# A nanobody on a helical face of a bacterial nucleotidyltransferase domain

The only aromatic side chain in this site belongs to a phenylalanine at the end of a helix, with a proline just before it. Around it lie the greasy faces of other helical residues, and beyond them a rim of glutamates and lysines. A binder here has to cover a nonpolar patch and also answer the charges at its edge.

The target is a polymerase nucleotidyltransferase domain-containing protein from bacteria; the sequence used may be one domain of it. The binder is a nanobody, a single antibody domain that reaches its target mainly through three loops, CDR1, CDR2 and CDR3. Residues are counted sequentially along each chain shown, not by an antibody numbering scheme. Structures and outcomes here were all computed, none measured, so whether any of these designs binds is unknown.

Target sequence: MNKKVEIKQIAELIKEKLLINSIFLFGSYAYGNPDSDSDIDLCVVTNDEKRKLDIIREIRKLVMPFIKEPLDLLVYKVDEFNSRAAIKSTLEYKIKNEGILL

Starting binder, the first reference: QVQLQESGGGLVQPGGSLRLSCAASGDTFEKYTWGWYRQAPGHQRELVAVKGTSGITMYTESVKGRFTISRDNARKMVYLQMNSLKPEDTAVYYCNADKIVLIPDEIKRLDYWGQGTQVTVSS

The phenylalanine is the target's F66. In the starting model, the binder's M58 in CDR2 packed against it and against the target's Q9, I10 and L13, while L47 and T60 from the framework also touched F66. Nearby in CDR2, V50 packed on L13, I56 lay against Q9 and E12, and T53 and S54 hydrogen-bonded to E16. T33 in CDR1 bonded to E16 as well. In CDR3, D98 formed a salt bridge with the target's K17, I100 packed on L18, and I107 on L19. R109 sat close to K17, positive beside positive. Each design below changed the reference, meaning the best design up to that point.

1. With D98E + R109Y, both in CDR3, predicted binding weakened, and the reference stayed as it was. D98 had paired with the target's K17, and R109 had sat near the same lysine. E98 kept the negative charge on a longer side chain, while Y109 gave up a positive one. The model placed neither reliably enough to read new contacts, so the loss cannot be assigned to either swap.

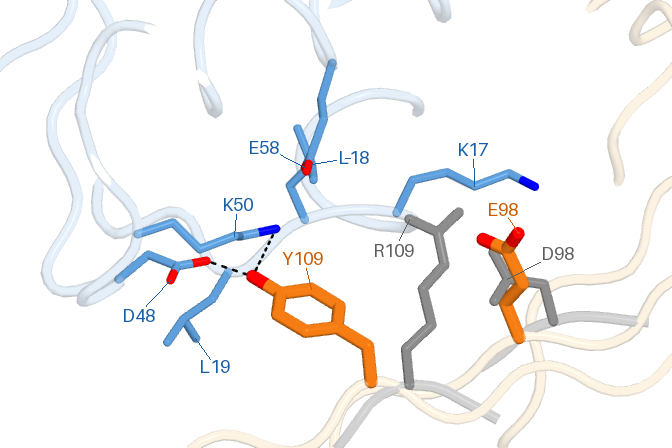
Close-up of D98E + R109Y, with old side chains in gray, new ones in orange and target residues, including K17, L18 and L19, in blue. Dashes in these pictures mark polar contacts in a single prediction; the discussion ignores those that don't recur across predictions.

2. Note on T53I, in CDR2: predicted binding stayed about the same, and the swap was not carried forward. T53 had made two kinds of hydrogen bond to the target's E16, one from its backbone and one from its side chain. I53 kept the backbone bond and, having a nonpolar side chain, lost the other. The side-chain bond therefore seems to have added little.

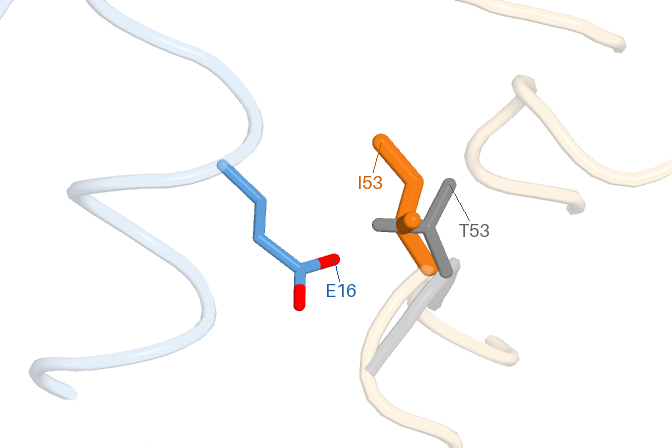
Close-up of T53I beside the target's E16.

3. Status of G52D + N96R + D98E: predicted affinity diminished versus the reference, which was kept. G52 in CDR2 had only grazed the target's E16, N96 in CDR3 had only grazed K17, and D98 had held K17 in a salt bridge. No trustworthy pose emerged for the variant. A likely reason is charge, since D52 put a negative group near E16 and R96 a positive one near K17, though the three swaps were not separated.

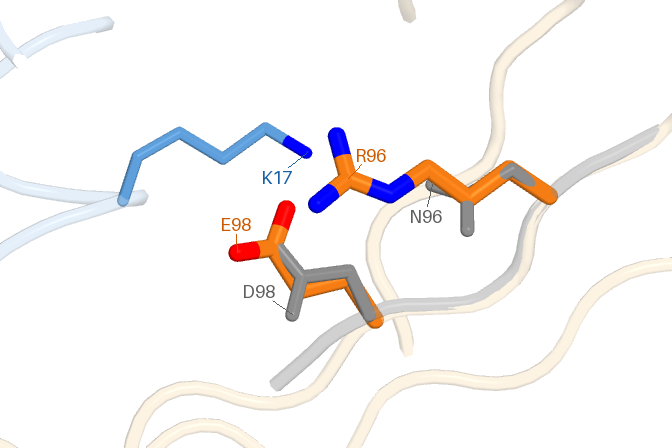
Close-up of D98E and N96R near the target's K17, with the variant laid onto the earlier design's pose.

4. With I100L + D105S introduced, both in CDR3, the predicted affinity of the binder for the target rose, and this design became the new reference. I100 had packed on the target's L18, and L100 did the same. Position 105 had no steady contact with the target before or after. The contacts do not explain the gain, and the two swaps were never tested apart.

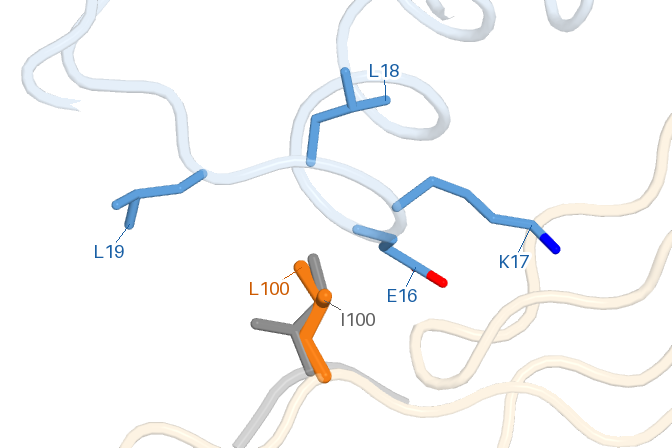
Close-up of I100L, with the target's E16, K17, L18 and L19.

5. With T53S + I56A + D98W, predicted binding weakened greatly, and the reference was kept. T53 had bonded to the target's E16, I56 had packed on E12, and D98 had paired with K17. The new side chains could not be placed with confidence. The swaps removed nonpolar bulk at 56 and the negative charge at 98, and either loss may have contributed.

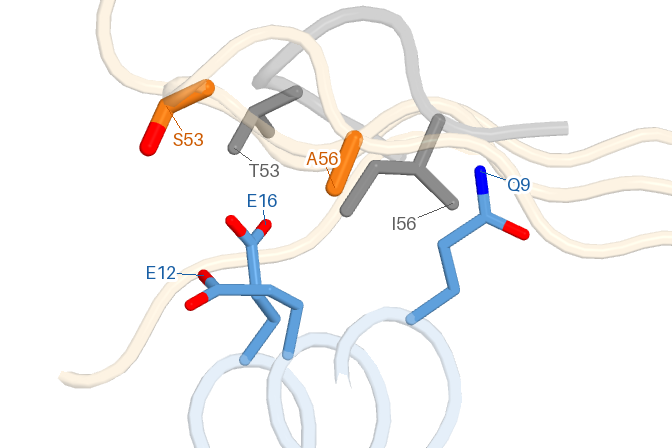
Close-up of T53S and I56A, with the target's Q9, E12 and E16.

6. Note on T33I, in CDR1: predicted binding stayed put, and the reference did not change. T33 had hydrogen-bonded to the target's E16 and touched K17. I33 could not make that side-chain bond but packed on both residues. Elsewhere, I56 gained contact with Q9, while S54 lost its hydrogen bonds to E16. New packing and lost polar contacts may roughly have cancelled.

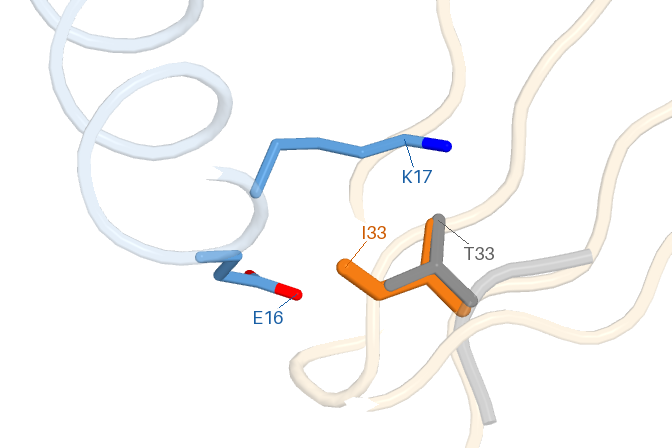
Close-up of T33I, with the target's E16 and K17.

7. Status of D98H + I107L: predicted affinity was retained from the reference, which stayed in place. D98 had formed a salt bridge with the target's K17; H98 instead packed on that lysine and hydrogen-bonded to its backbone. L107 packed on L19 just as I107 had. R109 gave up a bond to the backbone of K17 and formed a salt bridge with the target's D48, close to the like-charged K50. The new contacts may have made up for the lost ones.

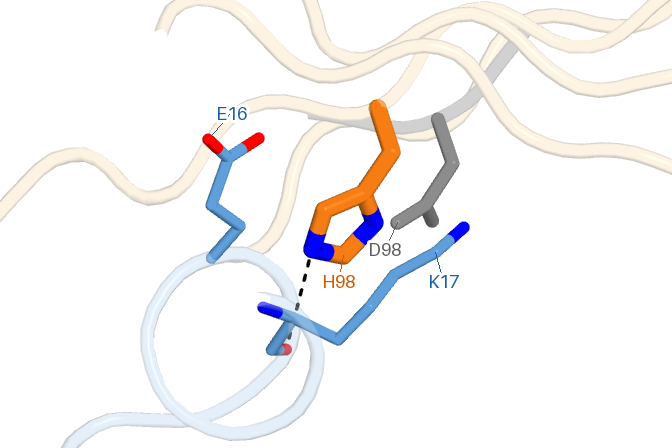
Close-up of D98H, with the target's E16 and K17.

8. With T33D + M58F + R109K introduced, the predicted affinity of the binder for the target fell sharply, and the reference was kept. T33 had bonded to the target's E16, M58 had packed on Q9, I10, L13 and F66, and R109 had bonded to the backbone of K17. No reliable pose was found for the variant. D33 would bring a negative charge toward E16, a plausible source of trouble, but F58 and K109 changed alongside it.

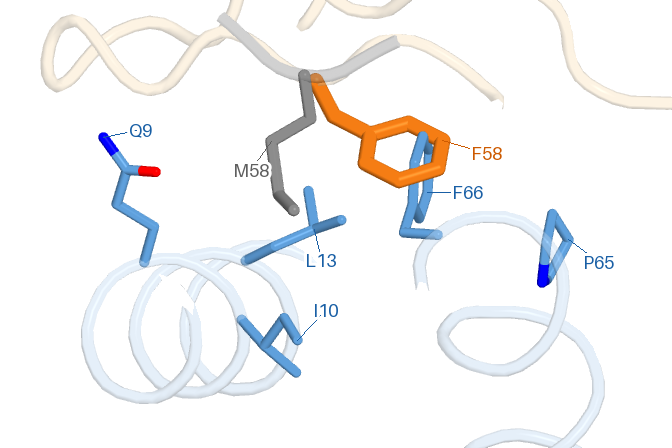
Close-up of M58F, with the target's Q9, I10, L13, P65 and F66 and the variant laid onto the earlier design's pose.

9. With M58L, a lone swap in CDR2, predicted binding improved, and the design became the new reference. M58 had packed on the target's Q9, I10, L13 and F66, and L58 packed on the same four. I56 also gained contact with E16. Both side chains are nonpolar, so the contacts account for little of the gain; the more compact shape of leucine may suit this patch better.

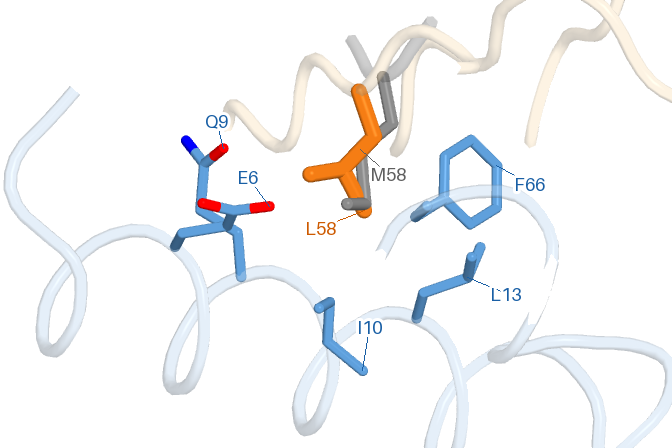
Close-up of M58L, with the target's E6, Q9, I10, L13 and F66.

10. Note on T57R + L58M: predicted binding went down, and the reference kept L58. T57 had only skimmed the target's M1 and Q9, and R57 found no steady contact. M58 still met Q9, I10 and F66 but no longer L13. V50 gained F66, while I56 lost E16. The result agrees with the previous design in favoring leucine at 58, although R57 may share the blame.

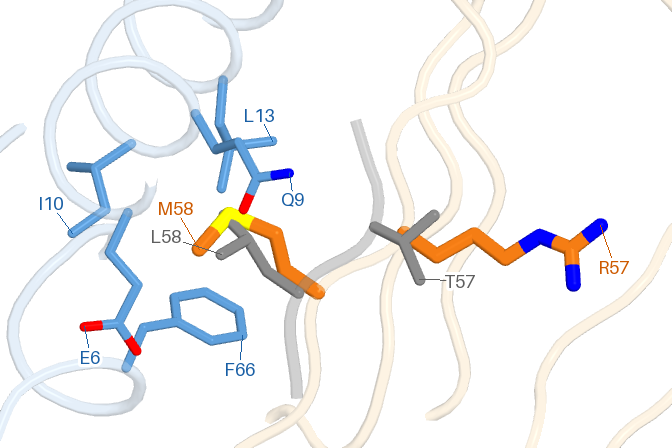
Close-up of T57R + L58M, with the target's E6, Q9, I10, L13 and F66.

11. Status of G52L + L102V + I103T: predicted affinity improved greatly over the reference, and all three swaps were carried forward. G52 had merely grazed the target's E16, whereas L52 packed on E12, L13 and E16. In CDR3, V102 brushed L19 as L102 had, and position 103 touched nothing steadily before or after. Y37 gained a hydrogen bond to K17 and T53 packed on E16, while S54 lost a bond to E16. I56 exchanged L13 and E16 for Q9. The added nonpolar surface at 52 is the likeliest source of the gain, but no variant isolated it.

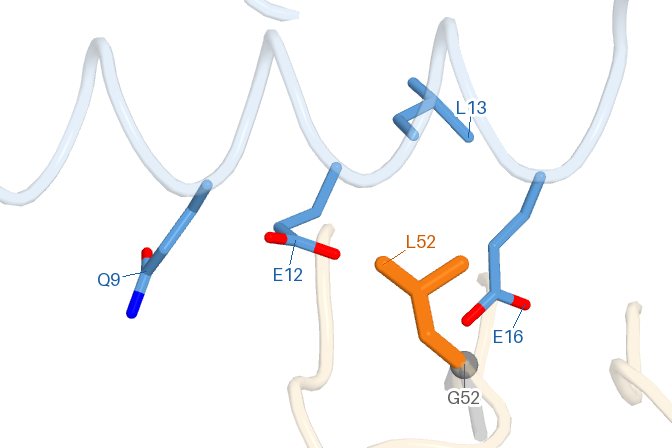
Close-up of G52L, with the target's Q9, E12, L13 and E16.

12. With L58H + D98S introduced, the predicted affinity of the binder for the target fell sharply, and the reference stood. L58 had packed on the target's Q9, L13 and F66, and D98 had held K17 in a salt bridge. The variant's pose was too uncertain to read. H58 is more polar than leucine and S98 carries no charge, so both contacts may have suffered.

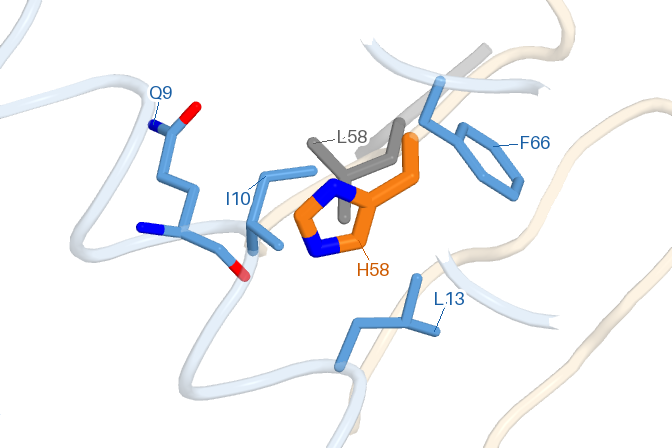
Close-up of L58H, with the target's Q9, I10, L13 and F66 and the variant laid onto the earlier design's pose.

13. With L58I, made alone, predicted binding weakened, and the reference kept its leucine. L58 had packed on the target's Q9, L13 and F66, and I58 touched the same three residues. The contacts do not show why it lost. The two side chains are equally large and both nonpolar, so the difference presumably lies in their shape.

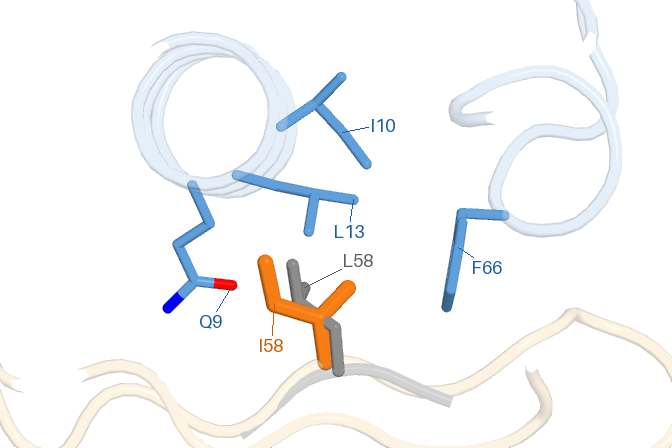
Close-up of L58I, with the target's Q9, I10, L13 and F66.

14. Note on T33I + Y59S: predicted binding went up, and the pair entered the reference. T33 had hydrogen-bonded to the target's E16; I33 packed on E16 and K17 instead. Position 59, in CDR2, only skimmed F66 with either side chain. V50 gained contact with F66, and S54 gained hydrogen bonds to E16. T33I alone had made no clear difference in an earlier reference, so the gain may depend on Y59S, on the changed surroundings, or on both.

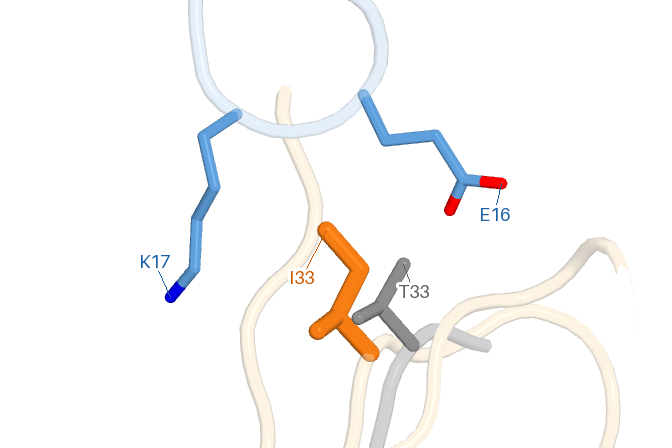
Close-up of T33I, with the target's E16 and K17.

15. Status of T53I + I56T + L58K: predicted affinity diminished greatly versus the reference, which was kept. T53 had bonded to and packed on the target's E16, I56 had packed on Q9 and E12, and L58 on Q9, L13 and F66. The variant settled in a different pose: I53 lay on P65 and F66, T56 only grazed K61, and K58 packed on L18 and paired with the target's E58, near K50. A charged lysine probably suits the old nonpolar patch poorly, though three swaps changed at once.

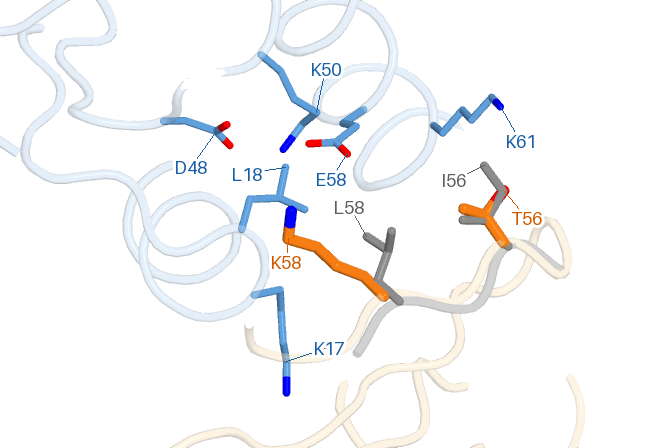
Close-up of I56T and L58K, with the target's K17, L18, D48, K50, E58 and K61 and the old binder laid onto the new pose.

16. With L52Y introduced, the predicted affinity of the binder for the target fell sharply, and the reference kept L52. That leucine had packed on the target's E12, L13 and E16. No dependable pose was found for Y52. As the only swap, it carries the whole loss; tyrosine is bulkier and more polar, and may not fit where leucine did.

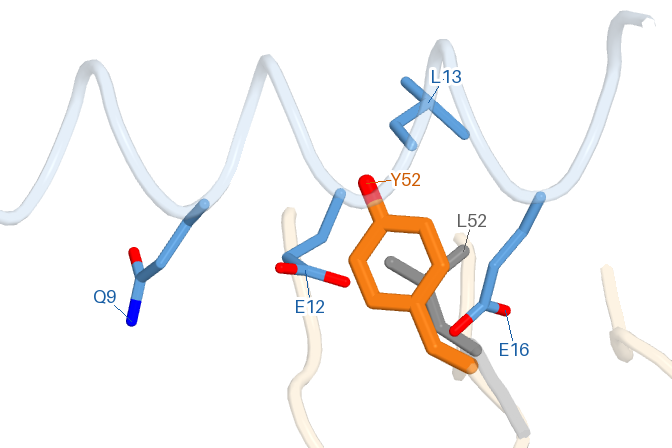
Close-up of L52Y, with the target's Q9, E12, L13 and E16.

17. With T53A + D111N, predicted binding held steady, and neither swap was carried forward. T53 had bonded to the target's E16 through backbone and side chain and had packed on it. A53 kept only the backbone bond. Position 111, in CDR3, had no steady contact either way. As with T53I alone, losing the side-chain bond seems to have cost little.

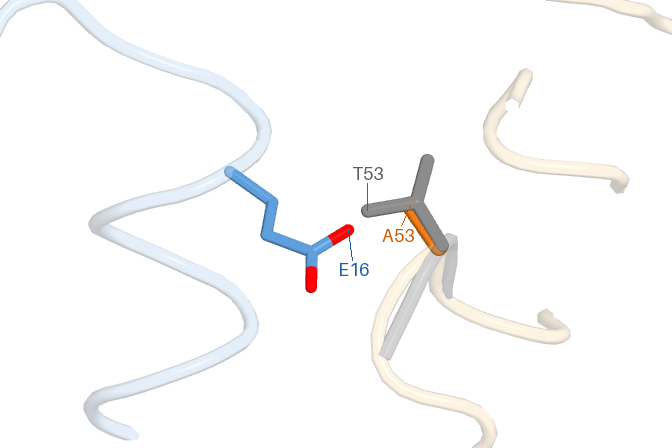
Close-up of T53A beside the target's E16.

18. Note on T53V + L58Y: predicted binding went down sharply, and the reference remained. T53 had bonded to the target's E16, and L58 had packed on Q9, L13 and F66. The variant gave no pose firm enough to interpret. Y58 put a larger, more polar side chain where leucine had been, which may have hurt, but V53 changed with it.

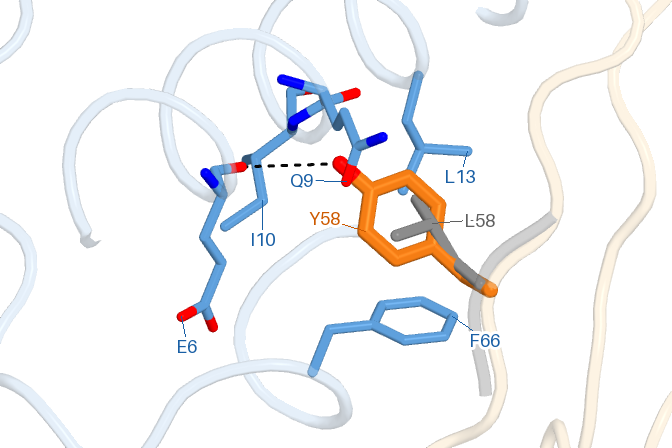
Close-up of L58Y, with the target's E6, Q9, I10, L13 and F66.

The last reference was therefore the design that joined T33I and Y59S to the earlier gains. It differed from the starting binder by T33I, G52L, M58L, Y59S, I100L, L102V, I103T and D105S, and its predicted binding was far stronger.

Final binder: QVQLQESGGGLVQPGGSLRLSCAASGDTFEKYIWGWYRQAPGHQRELVAVKLTSGITLSTESVKGRFTISRDNARKMVYLQMNSLKPEDTAVYYCNADKLVVTPSEIKRLDYWGQGTQVTVSS

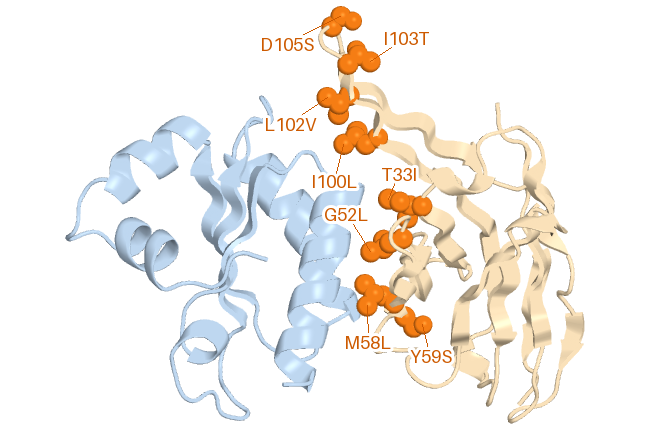
The whole final complex, with the target in pale blue, the binder in pale orange and the side chains that differ from the start as orange spheres.

What this target wants from a binder, as far as the predictions go, is a nonpolar CDR2 set against L13 and F66, with polar and charged contacts around it. Position 58 gave the clearest lesson. Leucine was favored over methionine and isoleucine in single swaps, even though the contacts hardly differed. Phenylalanine, histidine, lysine and tyrosine all appeared in designs that fared far worse, always with other swaps, so they are best avoided here without being condemned singly.

Position 52 also favored leucine, which met the target's E12, L13 and E16. Tyrosine there was strongly disfavored on its own, and aspartate, near E16, appeared in a losing combination. Position 56 seems to want a nonpolar side chain of some size against Q9 and E12, since alanine and threonine both came with large losses, though never alone.

Around E16, the predictions favor keeping the backbone hydrogen bond from position 53, whose side chain looked replaceable: isoleucine alone and alanine beside D111N made little difference. S54 bonded to E16 in the final model but was never varied. At position 33, isoleucine was tolerated alone and was part of a later gain, while aspartate, a poor match for a glutamate, appeared in a design that fell sharply.

At K17, aspartate at position 98 is the safest choice, as it supplies the opposite charge. Histidine held steady beside I107L, but glutamate, serine and tryptophan appeared only in losing combinations. R109 is best left alone, since neither tyrosine nor lysine was part of a design that held up. Leucine at 100 and isoleucine or leucine at 107 suit the nonpolar L18 and L19. The broad advice is to fill the patch with leucine-sized nonpolar side chains, place a negative charge by K17, and keep added negative charge away from E16.